Student: The target is a bacterial DUF2188 domain-containing protein, with this sequence: MTNSYAPEVQCDHSGKWYGNALRFASESEAQKNVRDLASRWTLVHNTRVVPSEDPPNYRWDDTLGLVRITGGDDKHVAPDHTATL

The starting antibody Fv, numbered sequentially along each chain, is: VH: DVQLQESGPSLVKPSQTLSLTCSVTGDSITLYPWSWIRKFPGNRLEYMGYVLFNGDAIYNPSLKSRISITRDTSKNQYYLDLNSVTTEDTATYYCANDYFDYWGQGTLVTVSA VL: DIVLTQSPATLSVTPGNSVSLSCRASQSVDRFFHWYQQKSHESPRLLIKYADERASGIPSRFRGRGRGTRFRLSINSVETEDFGMYFCQQTYGTGITFGGGTKLEIK

A model of the two together, with the target as the first chain:
Amino acid sequence: MTNSYAPEVQCDHSGKWYGNALRFASESEAQKNVRDLASRWTLVHNTRVVPSEDPPNYRWDDTLGLVRITGGDDKHVAPDHTATL
Amino acid sequence: DVQLQESGPSLVKPSQTLSLTCSVTGDSITLYPWSWIRKFPGNRLEYMGYVLFNGDAIYNPSLKSRISITRDTSKNQYYLDLNSVTTEDTATYYCANDYFDYWGQGTLVTVSA
Amino acid sequence: DIVLTQSPATLSVTPGNSVSLSCRASQSVDRFFHWYQQKSHESPRLLIKYADERASGIPSRFRGRGRGTRFRLSINSVETEDFGMYFCQQTYGTGITFGGGTKLEIK
């Protein structure tokens, strides 16, 4: 069941996709965010948007960029201070 | 409005672990990747590695055996640990965010007996 | 690692004149190539991303070009504030690397 859309990137030639905590209500917003991410973050090689069961936590404003929605959180982010594996 | 500040020792003895903290204010570190970069005497820059959104770190292959980059999202901080240092690790260490092109002011760490 | 070789090591210029800095990669980095500026006692600053896109706030006198293995940074009508170090960087490979730098100094 799709509740949101998440940006993901590849940062090298490993083929691995990395996501952040951002969850947008619409695919269009997630696409705008990930394109902006790729335009600024020089390590980005490829981008995509994937569906997610997580609730939305941000929206994309064409002027302001990222705007946290009321009650939005990022609790689905990976644990802190993990050893390199 | 995002600011980065390095902190830690300015002097470390050979064979010890160099440990630095980057304190981030103005936004959550979970939203962006965060980097460590150093500048050697003689103005050579080296990209050491970065921590990703999910806490995974990607390292410069030349450092992979002795580097660790971690984070503590509750303190909004991320860390550099560099093991088994030698005098060749003397450098100014920067924390940085490549997405915004924000940099800390840099902290000189000298490795000397 | 992908080696970036910058030339010249030092470039002396009278303000108002134009210059070009070169950087060569040991293998193709496509457009995953960037230019940084670092003035004395300052942190590095991104000038050009993806070979030819100026970063936010960078004056139009800075122009980048190139693809693959050969890249140039042009500065038209150099101003006194432009003196300092210039570094190329590649983000194509697993190991991100910088060039050795070009010092831009007043003639």
């Amino acid at each position: 069941m799709t509740n949101s859309y998440a940006p993901e990137v590849q940062c090298d030639h490993s083929g691995k996709w990395y996501g952040n905590a951002l969850r947008f209500a619409s695919e269009s917003e997630a696409q705008k965010n990930v394109r902006d991410l790729a335009s600024r973050w020089t390590l980005v090689h490829n981008t995509r948007v994937v569906p997610s069961e997580d609730p939305p936590n941000y929206r994309w404003d064409d002027t302001l960029g990222l705007v946290r929605i009321t009650g939005g959180d990022d609790k689905h982010v990976a644990p802190d201070h993990t050893a390199t594996l | 409005d995002v600011q980065l500040q390095e902190s830690g020792p300015s002097l470390v003895k050979p064979s010890q672990t160099l440990s630095l903290t980057c304190s981030v204010t103005g936004d959550s570190i979970t939203l962006y990747p965060w980097s460590w970069i150093r500048k050697f005497p003689g103005n050579r820059l080296e990209y050491m590695g970065y921590v990703l959104f999910n806490g995974d770190a990607i390292y410069n292959p030349s450092l992979k055996s002795r580097i660790s980059i971690t984070r503590d999202t509750s303190k909004n901080q991320y860390y550099l640990d560099l093991n088994s240092v030698t005098t060749e690790d003397t450098a100014t260490y920067y924390c940085a965010n490549d997405y915004f092109d924000y940099w800390g002011q840099g902290t000189l760490v000298t490795v000397s007996a | 690692d992908i080696v970036l070789t910058q030339s010249p090591a030092t470039l002396s210029v009278t303000p108002g004149n134009s210059v070009s800095l070169s950087c060569r990669a040991s293998q193709s980095v496509d457009r995953f190539f960037h230019w940084y500026q670092q003035k004395s006692h300052e942190s590095p600053r991104l000038l050009i991303k993806y070979a030819d896109e100026r970063a936010s706030g960078i004056p139009s006198r800075f122009r980048g070009r190139g693809r693959g293995t050969r890249f140039r940074l042009s500065i038209n009508s150099v101003e006194t504030e432009d003196f300092g170090m210039y570094f190329c960087q590649q983000t194509y490979g697993t190991g991100i690397t910088f060039g050795g730098g070009t010092k831009l100094e007043i003639k």

Tutor: All structures and binding effects here are predicted rather than measured, so they could be mistaken.

Student: Writing H: and L: for the antibody's chains and leaving target residues unprefixed, would H:D98E, H:Y99H and L:Y92F together strengthen the grip?

Tutor: No, the predicted grip weakens. In CDR-H3, H:Y99 hydrogen-bonds to D36 and lies against L37, R40 and W41, whereas histidine keeps only R40. H:E98 loses the aspartate's contact with W41. In CDR-L3, L:F92 retains a backbone hydrogen bond to H13 but stops packing there. Any of these losses could contribute.

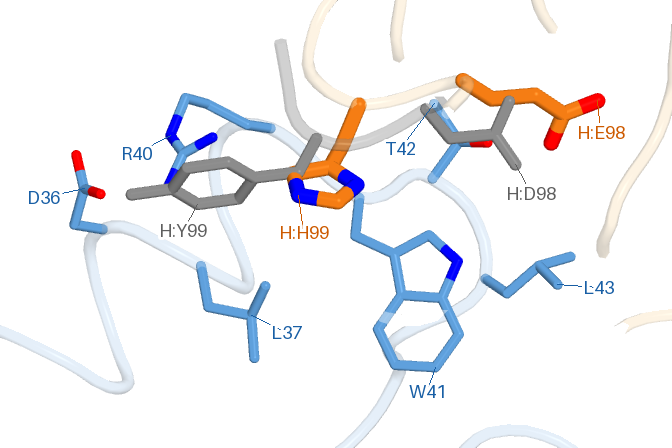
H:Y99H and H:D98E near D36, R40 and W41, with old side chains gray, new ones orange and target residues blue. Only one of the repeated predictions is pictured each time, with dashes for its possible hydrogen bonds; the discussion ignores those that don't recur across predictions.

Student: If the binder carried H:P33F, would binding get stronger?

Tutor: No, it is predicted to weaken. This CDR-H1 proline touches W41, and phenylalanine adds V9 and C11. However, H:L52 loses W41, so the ring may displace a neighbour, though the contacts don't clearly explain the drop.

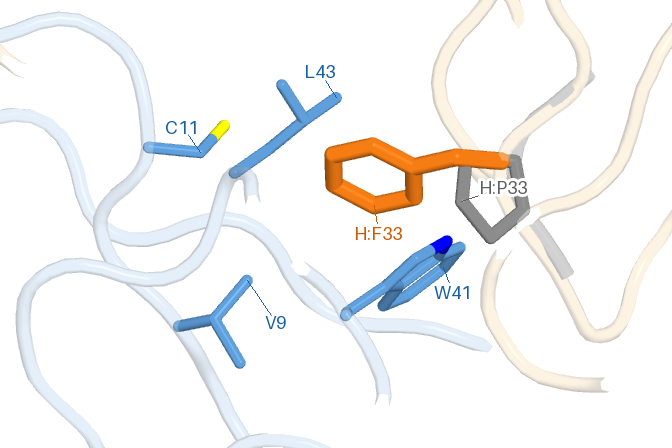
H:P33F with V9, C11, W41 and L43.

Student: How would you characterise the impact of H:Y99K on the bound state?

Tutor: The modelled bound state is strongly destabilised. Lysine gives up the hydrogen bond to D36 and the packing on L37 and W41, while bringing a positive charge close to R40. Both the missing ring and charge repulsion probably matter.

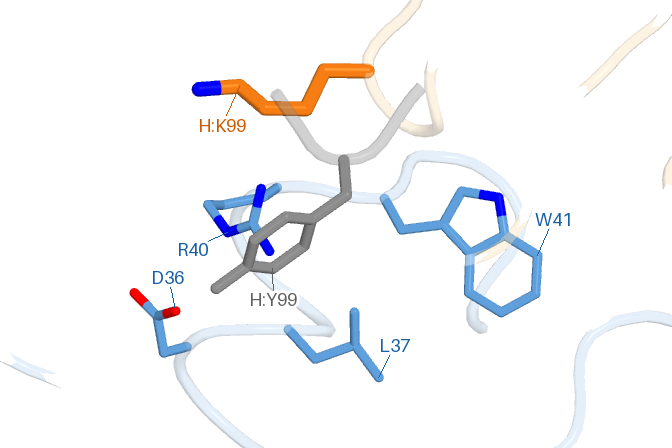
H:Y99K with D36, L37, R40 and W41.

Student: Is it true that L:T91F would leave binding unaffected?

Tutor: No, predicted binding drops sharply. This CDR-L3 threonine nestles against T42 and L43 and hydrogen-bonds to the T42 backbone, while its own backbone bonds to H45. With phenylalanine, no reliable bound arrangement emerges. A bulky ring without a hydroxyl presumably cannot suit this snug spot.

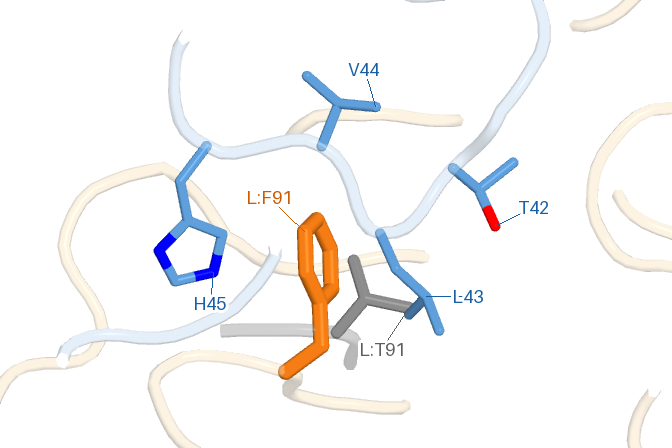
L:T91F with T42, L43, V44 and H45.

Student: Is H:F53L harmful or helpful?

Tutor: Harmful, according to the prediction. The CDR-H2 phenylalanine spans G19, N20 and W41, but leucine reaches only N20. Framework residue H:T73 also loses a backbone hydrogen bond to D80. Being hydrophobic seems insufficient here without the reach to W41.

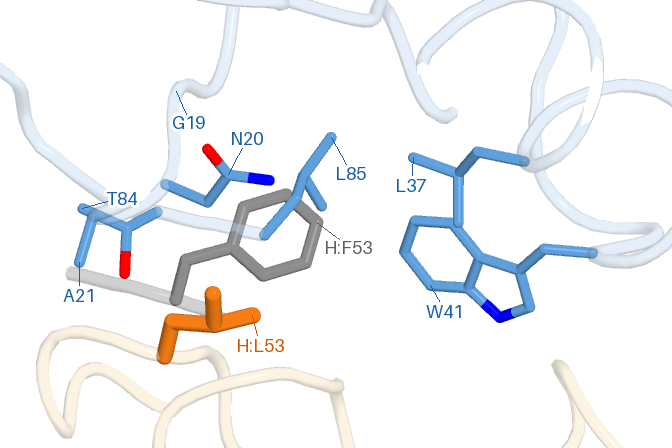
H:F53L with G19, N20 and W41.

Student: Would H:N54P with H:D98F tighten the binder's hold?

Tutor: No, the computed hold loosens. Position H:54 in CDR-H2 only grazes the target either way. H:F98 keeps W41 and adds L37, but neighbouring H:Y99 loses L37 and trades its D36 hydrogen bond for one to R40. The new ring may crowd the tyrosine, although the proline could also be responsible.

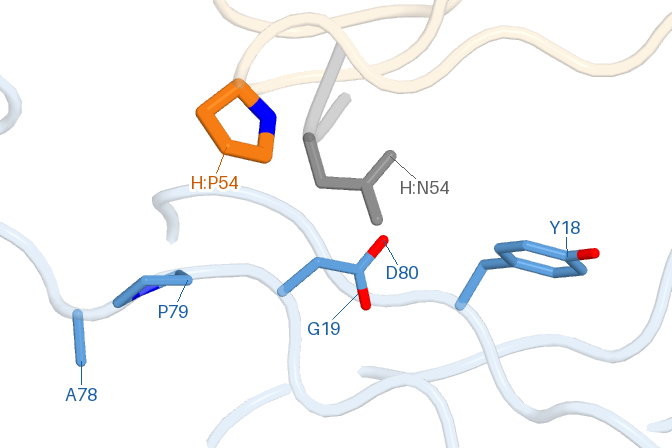
H:N54P with Y18, G19, A78, P79 and D80.

Student: With L:Y50M, would binding get stronger?

Tutor: No, predicted binding stays about the same. The CDR-L2 tyrosine hydrogen-bonds to the backbone of A38 and W41 and rests on T42, while methionine makes no lasting contact. Those bonds apparently add little, perhaps because water can replace them. I keep the starting design.

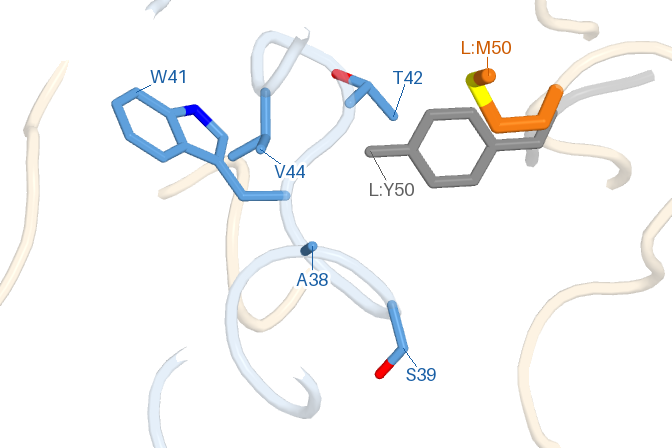
L:Y50M with A38, W41 and T42.

Student: What do H:L52V and H:F53M together do to the bound state?

Tutor: The modelled bound state is essentially unaltered, so neither is kept. The shorter H:V52 holds Y18 but loses W41. H:M53 covers G19, N20 and W41 as phenylalanine does, and adds Y18. This suggests a long, flexible side chain can stand in for the ring, at least beside valine.

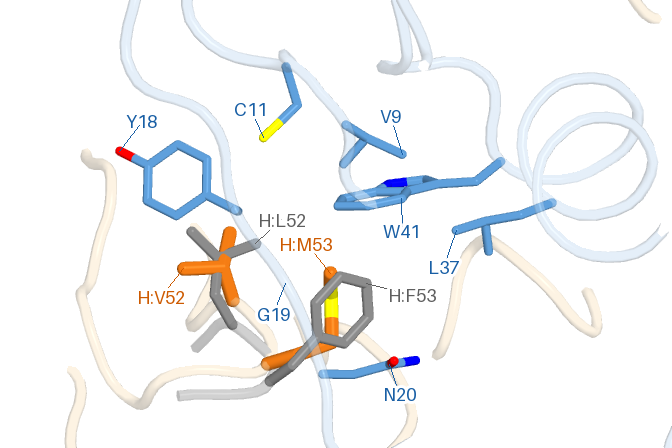
H:F53M and H:L52V with Y18, G19, N20 and W41.

Student: Is it true that combining H:P33F, L:Y50F and L:T94R would leave binding unaffected?

Tutor: No, predicted binding rises, and this variant becomes the best design so far. In CDR-L3, L:T94 has no stable contact, whereas arginine packs against D12 and forms a salt bridge with it. H:F33 touches C11, Y18 and W41, and L:F50 keeps T42 without the tyrosine's hydrogen bonds. Since H:P33F alone is unfavourable, the salt bridge is a tempting explanation, but no variant isolates it.

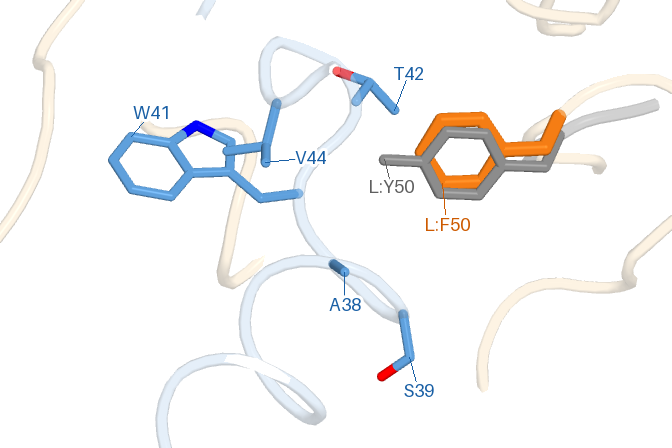
L:Y50F with A38, W41 and T42.

Student: On that new background, is H:F33R with L:Y92Q harmful or helpful?

Tutor: Very harmful, the prediction suggests, with no dependable complex to inspect. The swaps remove one ring from C11, Y18 and W41 and another from H13. Burying arginine in that largely hydrophobic patch could be costly, but I cannot separate its effect from the glutamine's.

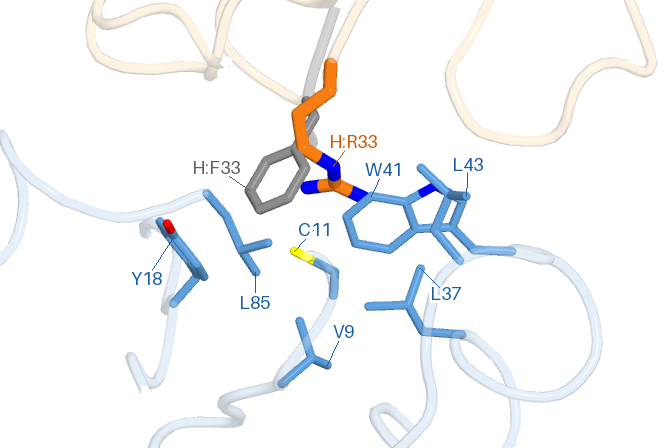
H:F33R with C11, Y18 and W41.

Student: Would H:D101G, L:R31F and L:Y92I strengthen the grip?

Tutor: No, the predicted grip is much weaker. Neither H:101 in CDR-H3 nor L:31 in CDR-L1 holds the target, before or after. L:I92 keeps the backbone bond to H13 but loses the tyrosine's packing and additional hydrogen bond there. That is the visible loss, though the other swaps could alter loop shape.

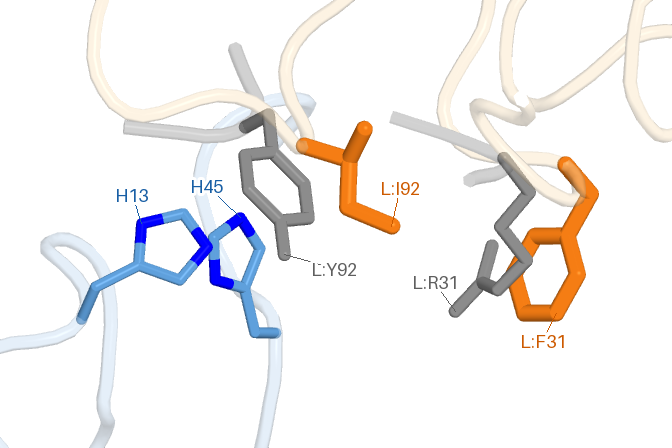
L:Y92I and L:R31F with H13 and H45.

Student: If the binder carried H:Y50F, L:T91Q and L:Y92H, would it bind more strongly?

Tutor: No, it is expected to bind far more weakly. In CDR-H2, H:F50 adds C11 and W41 to the tyrosine's L43 contact. L:Q91 hydrogen-bonds to the T42 and L43 backbone but loses H45, and L:H92 merely brushes H13. Elsewhere, H:F53 loses V9 and W41, and H:Y99 its bond to D36. The new contacts seem not to make up for disturbing several established ones.

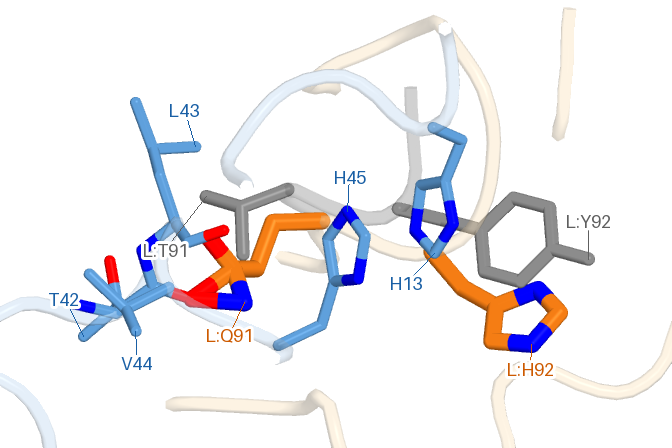
L:T91Q and L:Y92H with H13, T42, L43 and H45.

Student: How would you characterise the impact of H:D101S with L:D52S?

Tutor: The modelled bound state is stabilised, and both swaps enter the best design so far. Neither H:101 nor L:52, in CDR-L2, has a persistent target contact before or after, so contacts don't explain the gain. Removing two negative charges might improve the overall electrostatics or let the loops settle differently.

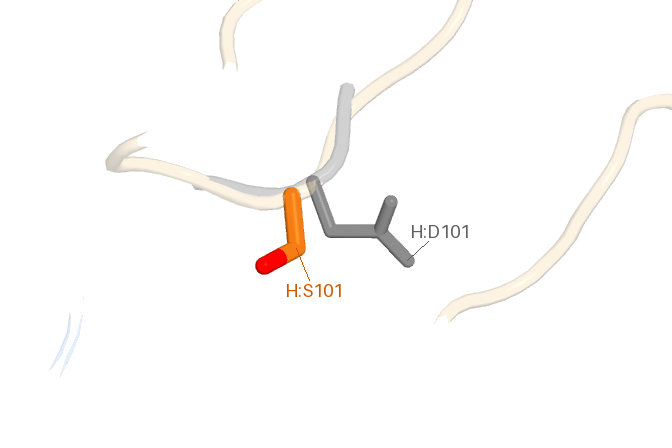
H:D101S, with no target residue near enough to draw.

Student: Is it true that H:T30I, H:F53Y and L:Y92T would leave binding as it is?

Tutor: No, computed binding drops. In CDR-H1, H:I30 packs on A21 and D74, where threonine only skims N20 and D74. H:Y53 touches the same residues as phenylalanine. L:T92 loses the tyrosine's packing on H13 and its backbone bonds to H13 and H45. That makes L:92 a suspect, although H:F33 also loses Y18 and H:Y99 a hydrogen bond to R40.

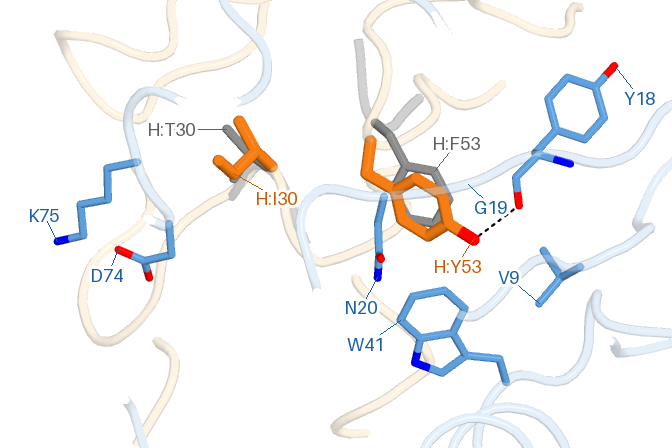
H:F53Y and H:T30I with Y18, G19, N20, W41 and D74.

Student: Is H:F53I with L:R94L harmful or helpful?

Tutor: Markedly harmful, by prediction. Isoleucine keeps Y18, G19 and N20 but misses V9 and W41, echoing leucine's short reach. L:L94 gives up the salt bridge and packing with D12. Both losses plausibly count, in unknown proportions.

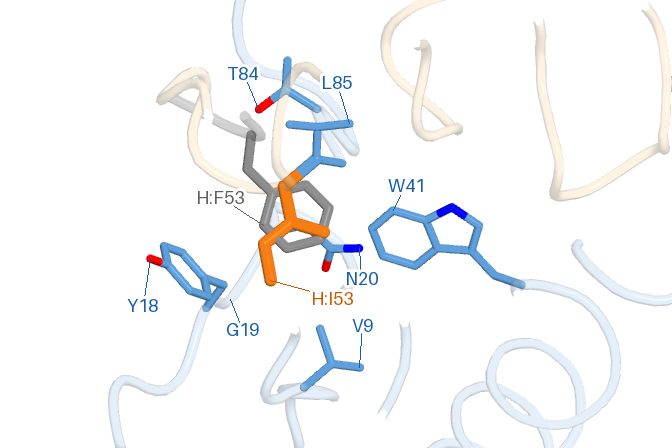
H:F53I with V9, Y18, G19, N20 and W41.

Student: Would H:D27N strengthen how the binder grips the target?

Tutor: Yes, it strengthens predicted binding and joins the best design so far. This CDR-H1 aspartate only just reaches Y58, and asparagine makes no regular contact, so no new interaction accounts for it. The swap removes a negative charge while roughly preserving shape, which hints at an electrostatic effect.

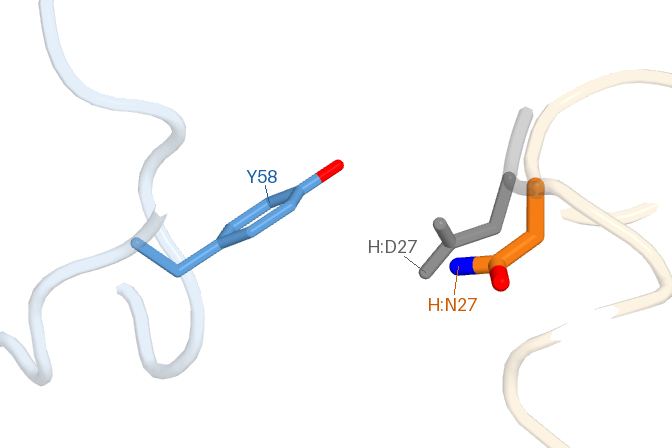
H:D27N with Y58.

Student: If the binder carried H:F100L and L:G93Y, would binding get stronger?

Tutor: No, the prediction is that it weakens, so neither is kept. H:100 in CDR-H3 grazes R40 with either side chain, and L:93 in CDR-L3 stays off the target. The contacts offer no explanation. The phenylalanine might support its loop, or the glycine allow a turn that tyrosine resists.

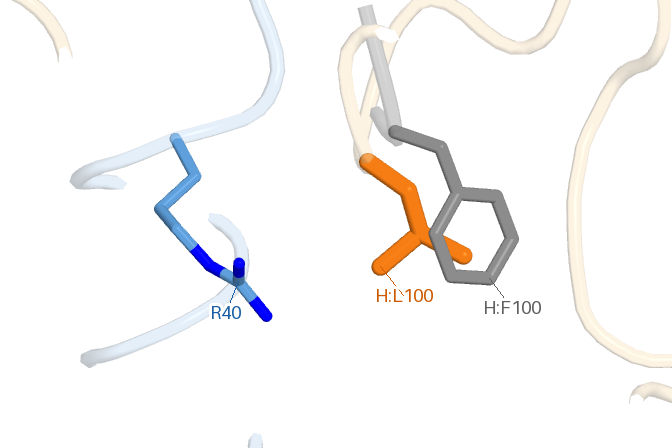
H:F100L with R40.

Student: Which design comes out best overall?

Tutor: The one carrying H:D27N, H:P33F, H:D101S, L:Y50F, L:D52S and L:T94R. It is predicted to bind far better than the start, with a confidently modelled interface: VH: DVQLQESGPSLVKPSQTLSLTCSVTGNSITLYFWSWIRKFPGNRLEYMGYVLFNGDAIYNPSLKSRISITRDTSKNQYYLDLNSVTTEDTATYYCANDYFSYWGQGTLVTVSA VL: DIVLTQSPATLSVTPGNSVSLSCRASQSVDRFFHWYQQKSHESPRLLIKFASERASGIPSRFRGRGRGTRFRLSINSVETEDFGMYFCQQTYGRGITFGGGTKLEIK

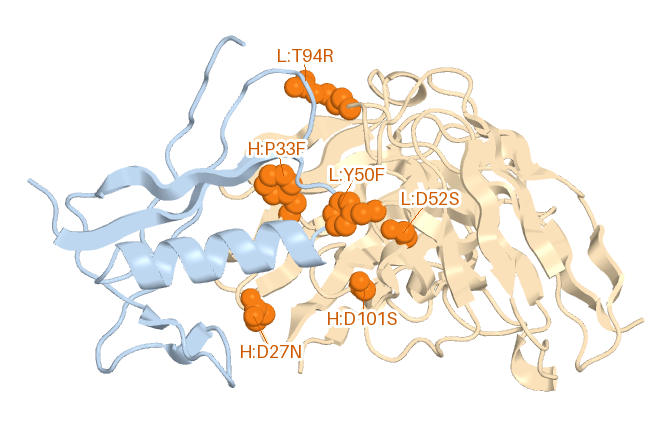
The final complex, with the target pale blue, the binder pale orange and side chains differing from the start as orange spheres.

Student: What does this target want from a binder?

Tutor: The predictions favor hydrophobic cover around W41. H:53 needs reach across G19, N20 and W41, which phenylalanine provides, as does methionine in one combination. H:F33 adds C11 and Y18, but appears in an improved design only alongside other swaps. At H:99 they favor tyrosine, whose ring packs against L37, R40 and W41 while its hydroxyl can bond to D36.

On the light chain, they favor a small threonine at L:91 against T42 and L43, tyrosine at L:92 against H13, and arginine at L:94 opposite D12. The evidence for those last two comes only from combined swaps. L:50 is more tolerant, and neutral replacements for the aspartates at H:27, H:101 and L:52 are favored despite making no lasting contact.

They argue against lysine beside R40, a bulky ring at L:91, leucine or isoleucine at H:53, and probably a charge at H:33. Extra contacts alone are no assurance of better predicted binding, especially when a neighbour loses its own.